User: The target is a 4-carboxymuconolactone decarboxylase from Pseudomonadota: MNSEMFNKGLSKRRKVLGDEYVDKALATADEFGADLQKLITEYAWGEVWNKEALSDKERSMINLGMISALNRPHELELHIKGALNNGLTKEQIKDIFLQVTVYCGAPAGIDSMRIARKVFKELNI

The starting binder is a nanobody: EVQLVESGGGLVQAGGSLRLSCVASGITLSSLYVAWYRQPPGNERDWVATIFRDEIAYADSVKGRFTVSRDNAKNTLYLQMNSLEPEDTATYYCWDGRNKIWGQGTLVTVSS

Co-folded model of the target and the binder:
């Protein structure tokens, strides 16, 4: 995979998730994790997130639903921050997790709401 | 003492070039992740360039004009800056991801 895809992916990843998170993710990768970080940066961020049929905001909405339903709390916390960066409101995030509650079960929605409150408190919003 | 020391900054005319150096002492520069940032006067730090293993990435604003490189024998990270613009005026910092330390910065001023 060439440096052009890595650069395109890293730029998008920083735009959506923020410089601080990306620096931490790449800096804490070891030799075991470095290939995974390259793969994520190039294919998720360089290719999929750069497709034009869906906006960054729409992709964040989809990710919140999927990650909540899969019960991935660390990734959910990250993507709630990314969703806010992409212009989702607290009300929209609430509505997404209400939909998760009815389609995926109340425990998933409850945990997702708790994580969202934590993120809102950390960001003073 | 563990530190990163940036040098090579100064006053330059628009269109000019500068080469910044970041020398690590007391540590070995990360083979995994090193970066350049800059802080324009009165603003927050902006990402400029990254080396992640053998991958290199640049911010859109500097792509094609700046080149990051490293010399592991000299424990040094470089930033070659060409076609400088007044908007490139900033204090430039290097960052080492393994040790999570910043240098003290070197000022670049680009006059019109």

How does it sit?

Expert: It lies against helices and a loop near the target's N terminus. Numbering each chain sequentially, rather than by an antibody scheme, binder F52 in CDR2 meets target F6, L26, A34 and Q37, while R53 and E55 form salt bridges to target D35 and K38. Binder Y33 and Y37 hydrogen-bond to target R14 and D23. These structures, and every gain, loss or tie, are computed rather than measured.

User: The first round changes G to F at position 97, in CDR3, where the glycine grazes target A27. Is predicted binding better or worse?

Expert: Far worse. F97 rests on A27, but binder W95 loses target D23 and A27. The added ring may crowd out a useful neighbor.

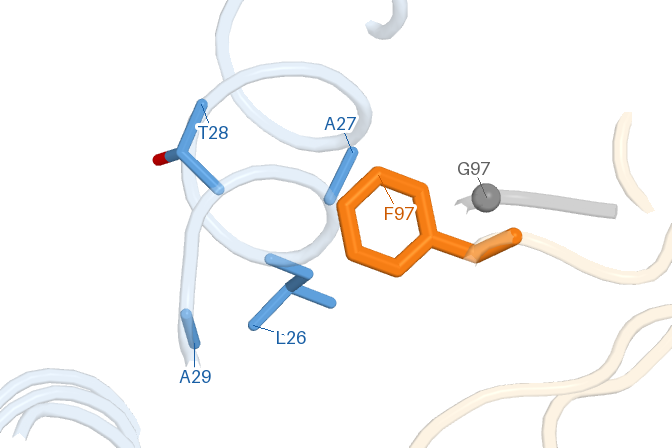
G to F at position 97 near target A27, with the old side chain gray, the new one orange and target residues blue. In every panel, a dashed line is a polar contact in that particular model; the description keeps to bonds found in a majority of the models.

User: What's the likely effect of F to V at position 52, whose ring touches target F6, L26, A34 and Q37?

Expert: Likely a large loss in binding, with no reliable placement on the target. Valine is probably too short to span this mostly hydrophobic patch.

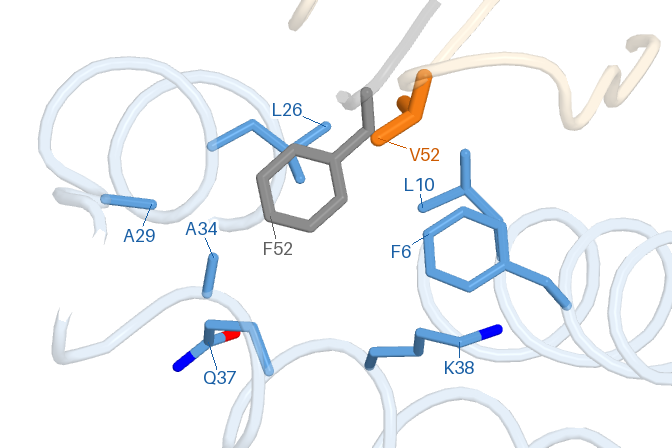
F to V at position 52, with target F6, L26, A34 and Q37.

User: Does I to T at position 56 tend to improve or spoil binding? This CDR2 residue brushes target S3, F6 and N7.

Expert: It is predicted to improve it, and is kept. The contacts remain just as faint and don't explain the gain, though a polar group may suit this edge.

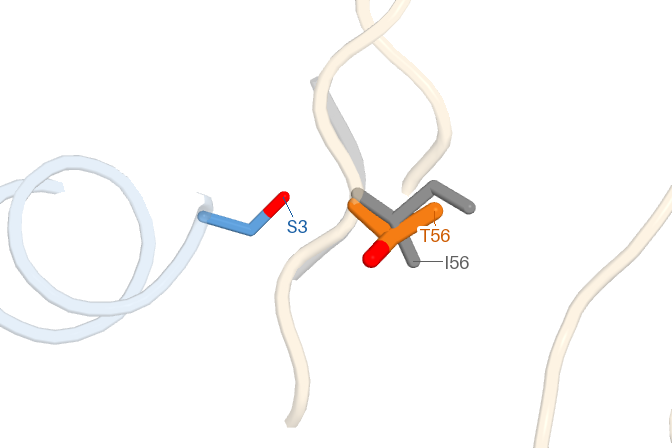
I to T at position 56, with target S3.

User: CDR1's L32 leans on target A29. Does L to I at position 32 bind better or worse than the best design so far?

Expert: Worse, by prediction. I32 moves to target D30 and E31, while binder F52 picks up A29. Branching nearer the backbone may fit this loop less well.

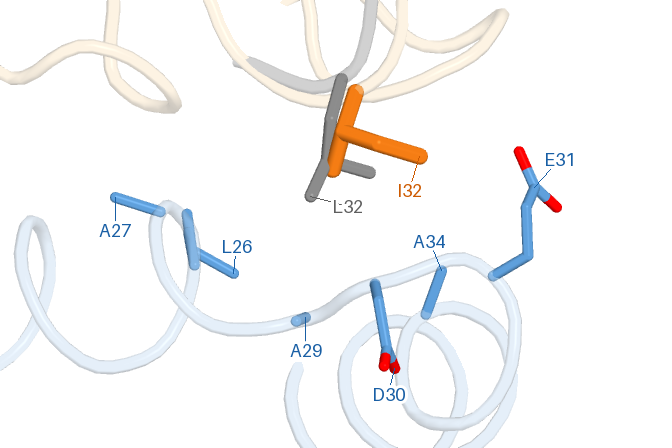
L to I at position 32, with target A29, D30 and E31.

User: What should I expect from D to L at position 54, E to D at position 55 and T to V at position 56 together? D54 grazes target M1, E55 meets F6 and K38 near E42, and T56 skims S3, F6 and N7.

Expert: Likely no real change in binding, so none is kept. D55 retains F6 and the K38 salt bridge, and hydrogen-bonds to target S3, as does V56's backbone. L54 only grazes S3. Preserving the charge pair may explain the tie.

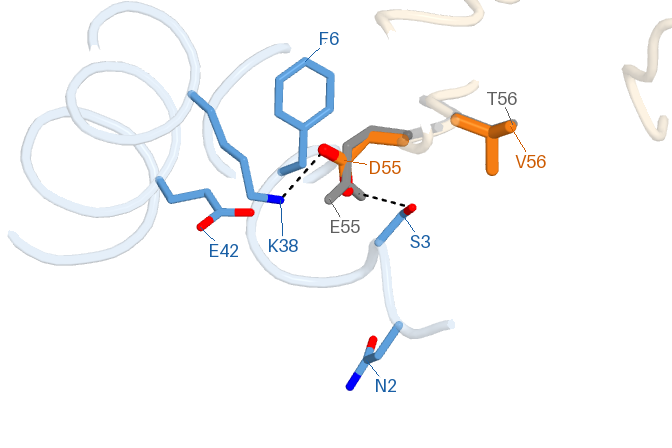
E to D at position 55 and T to V at position 56, with target S3, F6 and K38.

User: Does K to Q at position 100, in CDR3, help or hurt? The lysine just reaches target T28.

Expert: It helps predicted binding and joins T56 in the best design so far. Q100 lightly touches target K24 and T28. Removing a positive charge near K24 may ease repulsion.

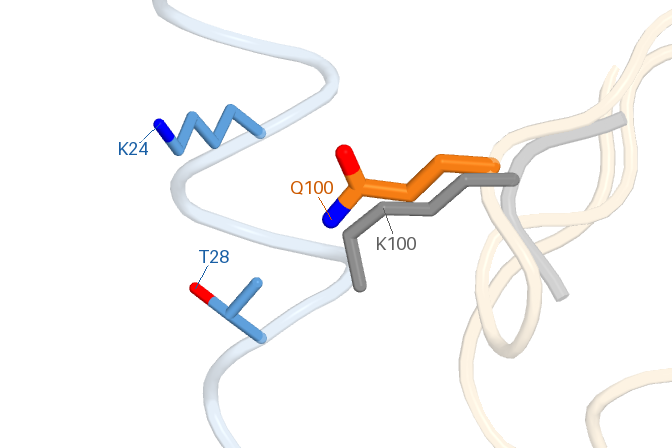
K to Q at position 100, with target K24 and T28.

User: On this design, L32 touches target A29 and D30. Is L to I at position 32 better or worse here?

Expert: Modelled binding is far worse. I32 holds no lasting contact, and binder Y37 loses its packing against target D23. Leucine's shape again seems to matter.

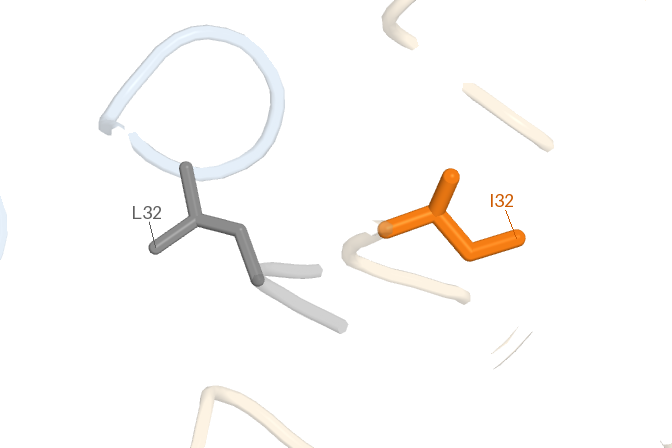
L to I at position 32, with the old binder overlaid on the new pose and no target residues drawn.

User: What's the likely effect of T to P at position 50, Y to A at position 58 and G to L at position 97? T50 touches target L10 and hydrogen-bonds to R14, Y58's backbone bonds to N7, and G97 grazes A27.

Expert: Likely a loss in binding. P50 keeps L10, A58 keeps the backbone bond, and L97 reaches target D23, K24 and A27. But binder positions 50 and 37 both lose hydrogen bonds to R14. That may outweigh the added packing, though no single change can be blamed.

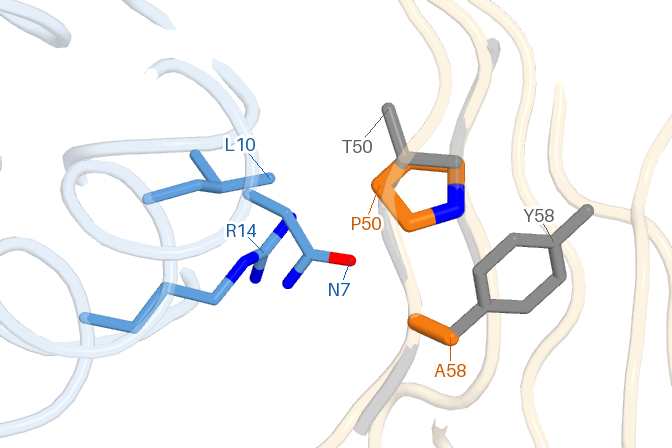
T to P at position 50 and Y to A at position 58, with target N7, L10 and R14.

User: Binder R53 lies against target A34 and pairs with D35. Does R to G at position 53 improve or spoil binding?

Expert: It is expected to spoil it. Glycine makes no stable contact, and the missing salt bridge and packing probably account for the drop.

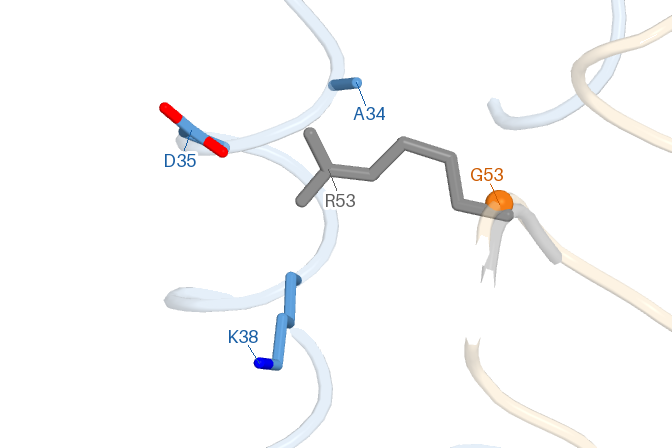
R to G at position 53, with target A34 and D35.

User: This round combines L to I at position 32, R to G at position 53 and Q to K at position 100. The old residues touch target A29 and D30, A34 and D35, and faintly K24 and T28, respectively. Better or worse?

Expert: Far worse in predicted binding. I32 keeps only D30, while G53 and K100 lose touch. Each is the less favored residue when compared alone, so the costs plausibly accumulate.

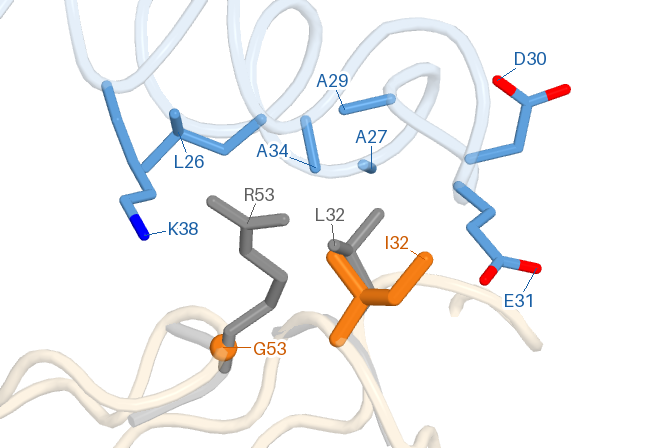
L to I at position 32 and R to G at position 53, with target A29, D30 and A34.

User: What does A to G at position 57 do? This CDR2 alanine nestles against target F6, N7 and L10.

Expert: It likely weakens binding. Glycine only skims N7 and L10, suggesting that the methyl group fills a small hollow.

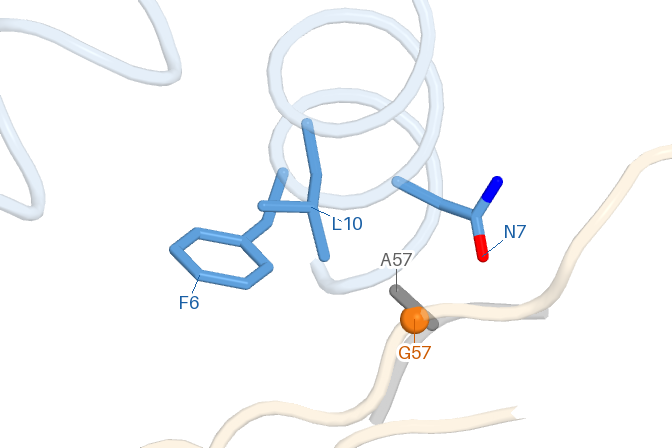
A to G at position 57, with target F6, N7 and L10.

User: Does F to D at position 52 help or hurt? The ring currently sits against target F6, L26 and A34.

Expert: It hurts predicted binding greatly, leaving no trustworthy pose. Like valine, aspartate lacks the ring's reach, and it would also bring charge into a nonpolar patch.

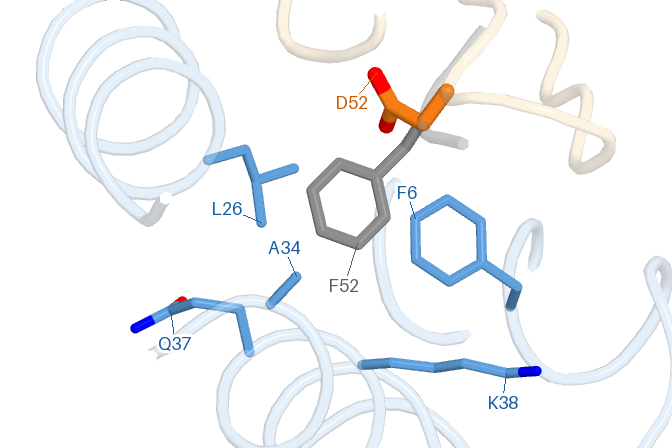
F to D at position 52, overlaid on the earlier pose, with target F6, L26 and A34.

User: Is A to L at position 57, beside target F6, N7 and L10, better or worse?

Expert: Far worse, the prediction says, and the binder's position becomes uncertain. The hollow probably has too little room for leucine.

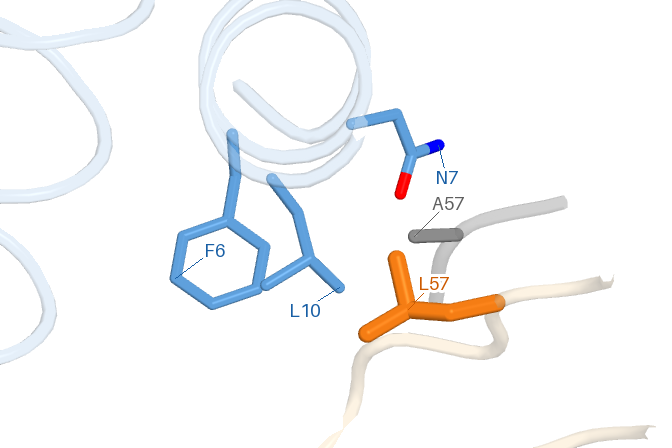
A to L at position 57, with target F6, N7 and L10.

User: What's the likely effect of Y to F at position 33? This CDR1 tyrosine hydrogen-bonds to target R14 and D23 and touches L26 and A27.

Expert: Likely a loss in binding. F33 keeps the packing but loses both hydrogen bonds, and binder T50 loses its bond to R14. A ring this close to charged residues may need its hydroxyl.

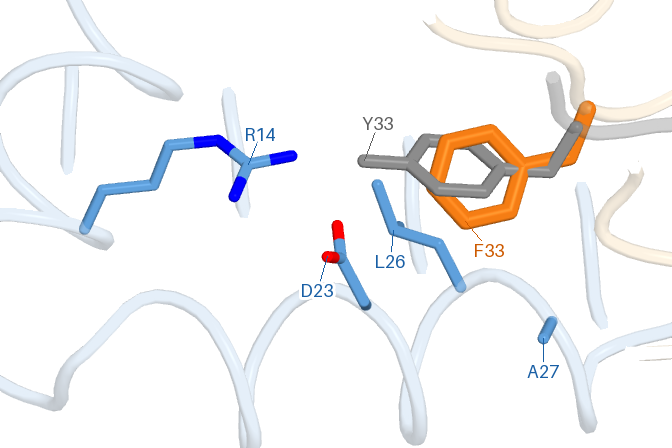
Y to F at position 33, with target R14, D23, L26 and A27.

User: Do L to S at position 29, S to N at position 30 and E to D at position 55 improve or spoil binding? The first two have no regular target contact, while E55 meets target S3, F6 and K38.

Expert: They seem to do neither in the prediction, and are dropped. S29 and N30 stay off the interface, and D55 preserves the S3 bond and K38 salt bridge, which may be why little changes.

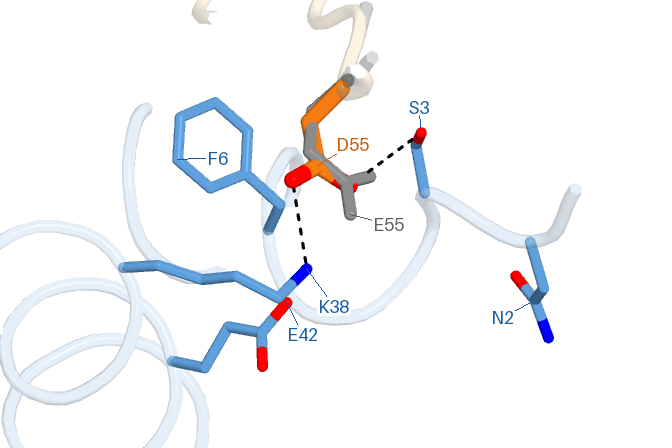
E to D at position 55, with target S3, F6 and K38.

User: Is Y to R at position 33 better or worse, given the tyrosine's contacts with target R14, D23, L26 and A27?

Expert: Expected binding is far worse, and no dependable pose emerges. Arginine could pair with D23, but would plausibly repel R14 and suit L26 poorly.

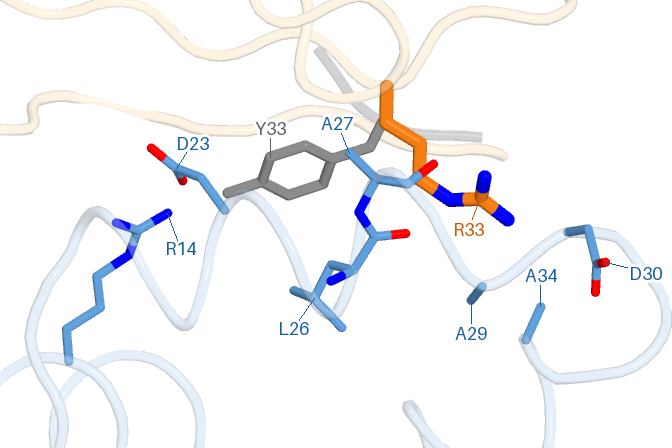
Y to R at position 33, overlaid on the earlier pose, with target R14, D23 and L26.

User: What about Y to V at position 33, D to T at position 54 and E to D at position 55? Y33 has those same contacts, D54 has no consistent partner, and E55 meets target S3, F6 and K38.

Expert: Likely a gain in binding, and all three are carried forward. V33 touches target L26 and A27, T54 grazes S3, and D55 keeps its salt bridge. Binder T56 gains a backbone bond to S3, and Q100 reaches A27. Valine may cover the nonpolar spot without pushing a bare ring toward R14 and D23, but no change can take sole credit.

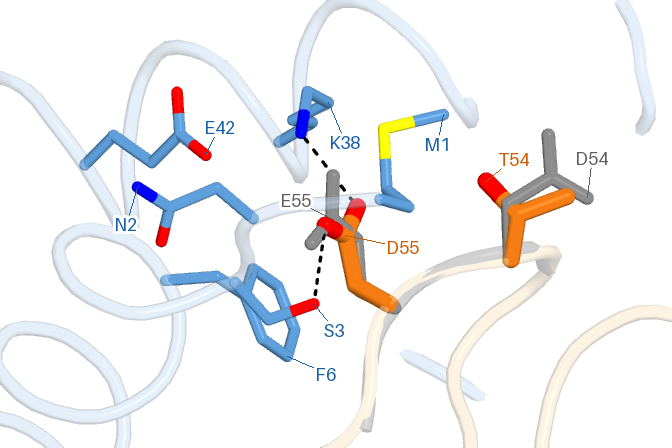
D to T at position 54 and E to D at position 55, with target S3, F6 and K38.

User: Does Y to F at position 58 help or hurt? Its backbone hydrogen-bonds to target N7.

Expert: Apparently neither, as predicted binding is about equal, so Y58 stays. The bond survives, presumably because it needs no hydroxyl.

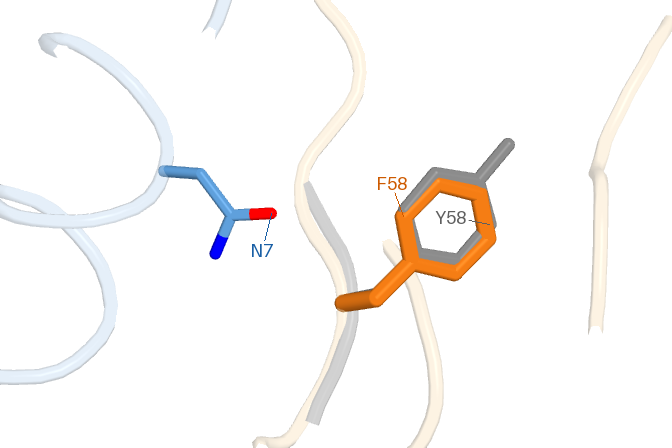
Y to F at position 58, with target N7.

User: Is A to F at position 57, against target F6, N7 and L10, better or worse?

Expert: Far worse for modelled binding. F57 touches the same residues, but the binder shifts, pulling its W47 and T50 off L10 and breaking Y37's bond to R14. The ring seems to wedge the surfaces apart.

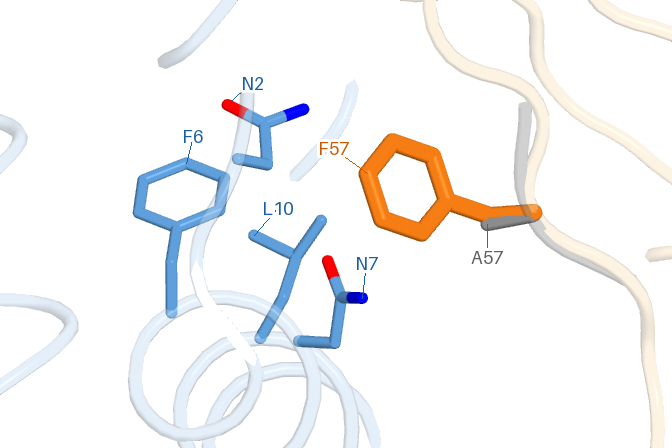
A to F at position 57, with the old binder overlaid on the new pose and target F6, N7 and L10.

User: Which design is best overall?

Expert: The one carrying V33, T54, D55, T56 and Q100, which has a confidently modelled interface and is predicted to bind far better than the start: EVQLVESGGGLVQAGGSLRLSCVASGITLSSLVVAWYRQPPGNERDWVATIFRTDTAYADSVKGRFTVSRDNAKNTLYLQMNSLEPEDTATYYCWDGRNQIWGQGTLVTVSS

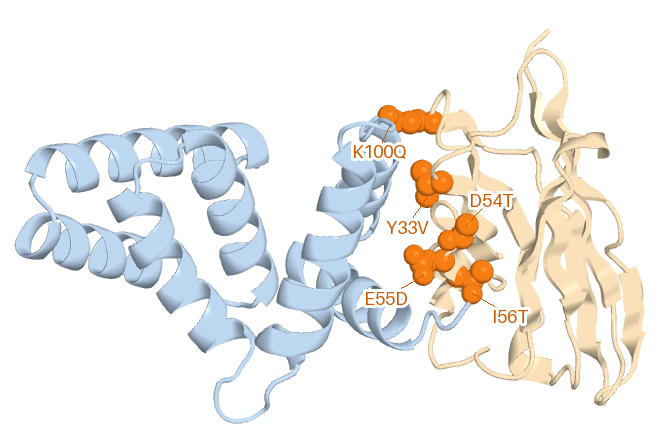
The final complex, with the target pale blue, the binder pale orange and the changed side chains as orange spheres.

User: What does this target want from a binder?

Expert: The predictions favor a large aromatic at binder position 52, over target F6, L26 and A34, and alanine at 57, beside F6, N7 and L10. They favor leucine at 32 and arginine at 53, facing target D35. Either acid at 55 pairs with target K38, and binder Y37 and T50 hydrogen-bond to target R14. At the edges, polar, uncharged T56 and Q100 do better.

At 33, tyrosine beats phenylalanine and arginine, while valine is favored in company with T54 and D55. Avoid small or charged replacements at 52, glycine at 53, isoleucine at 32, glycine or bulk at 57, and a large side chain at 97.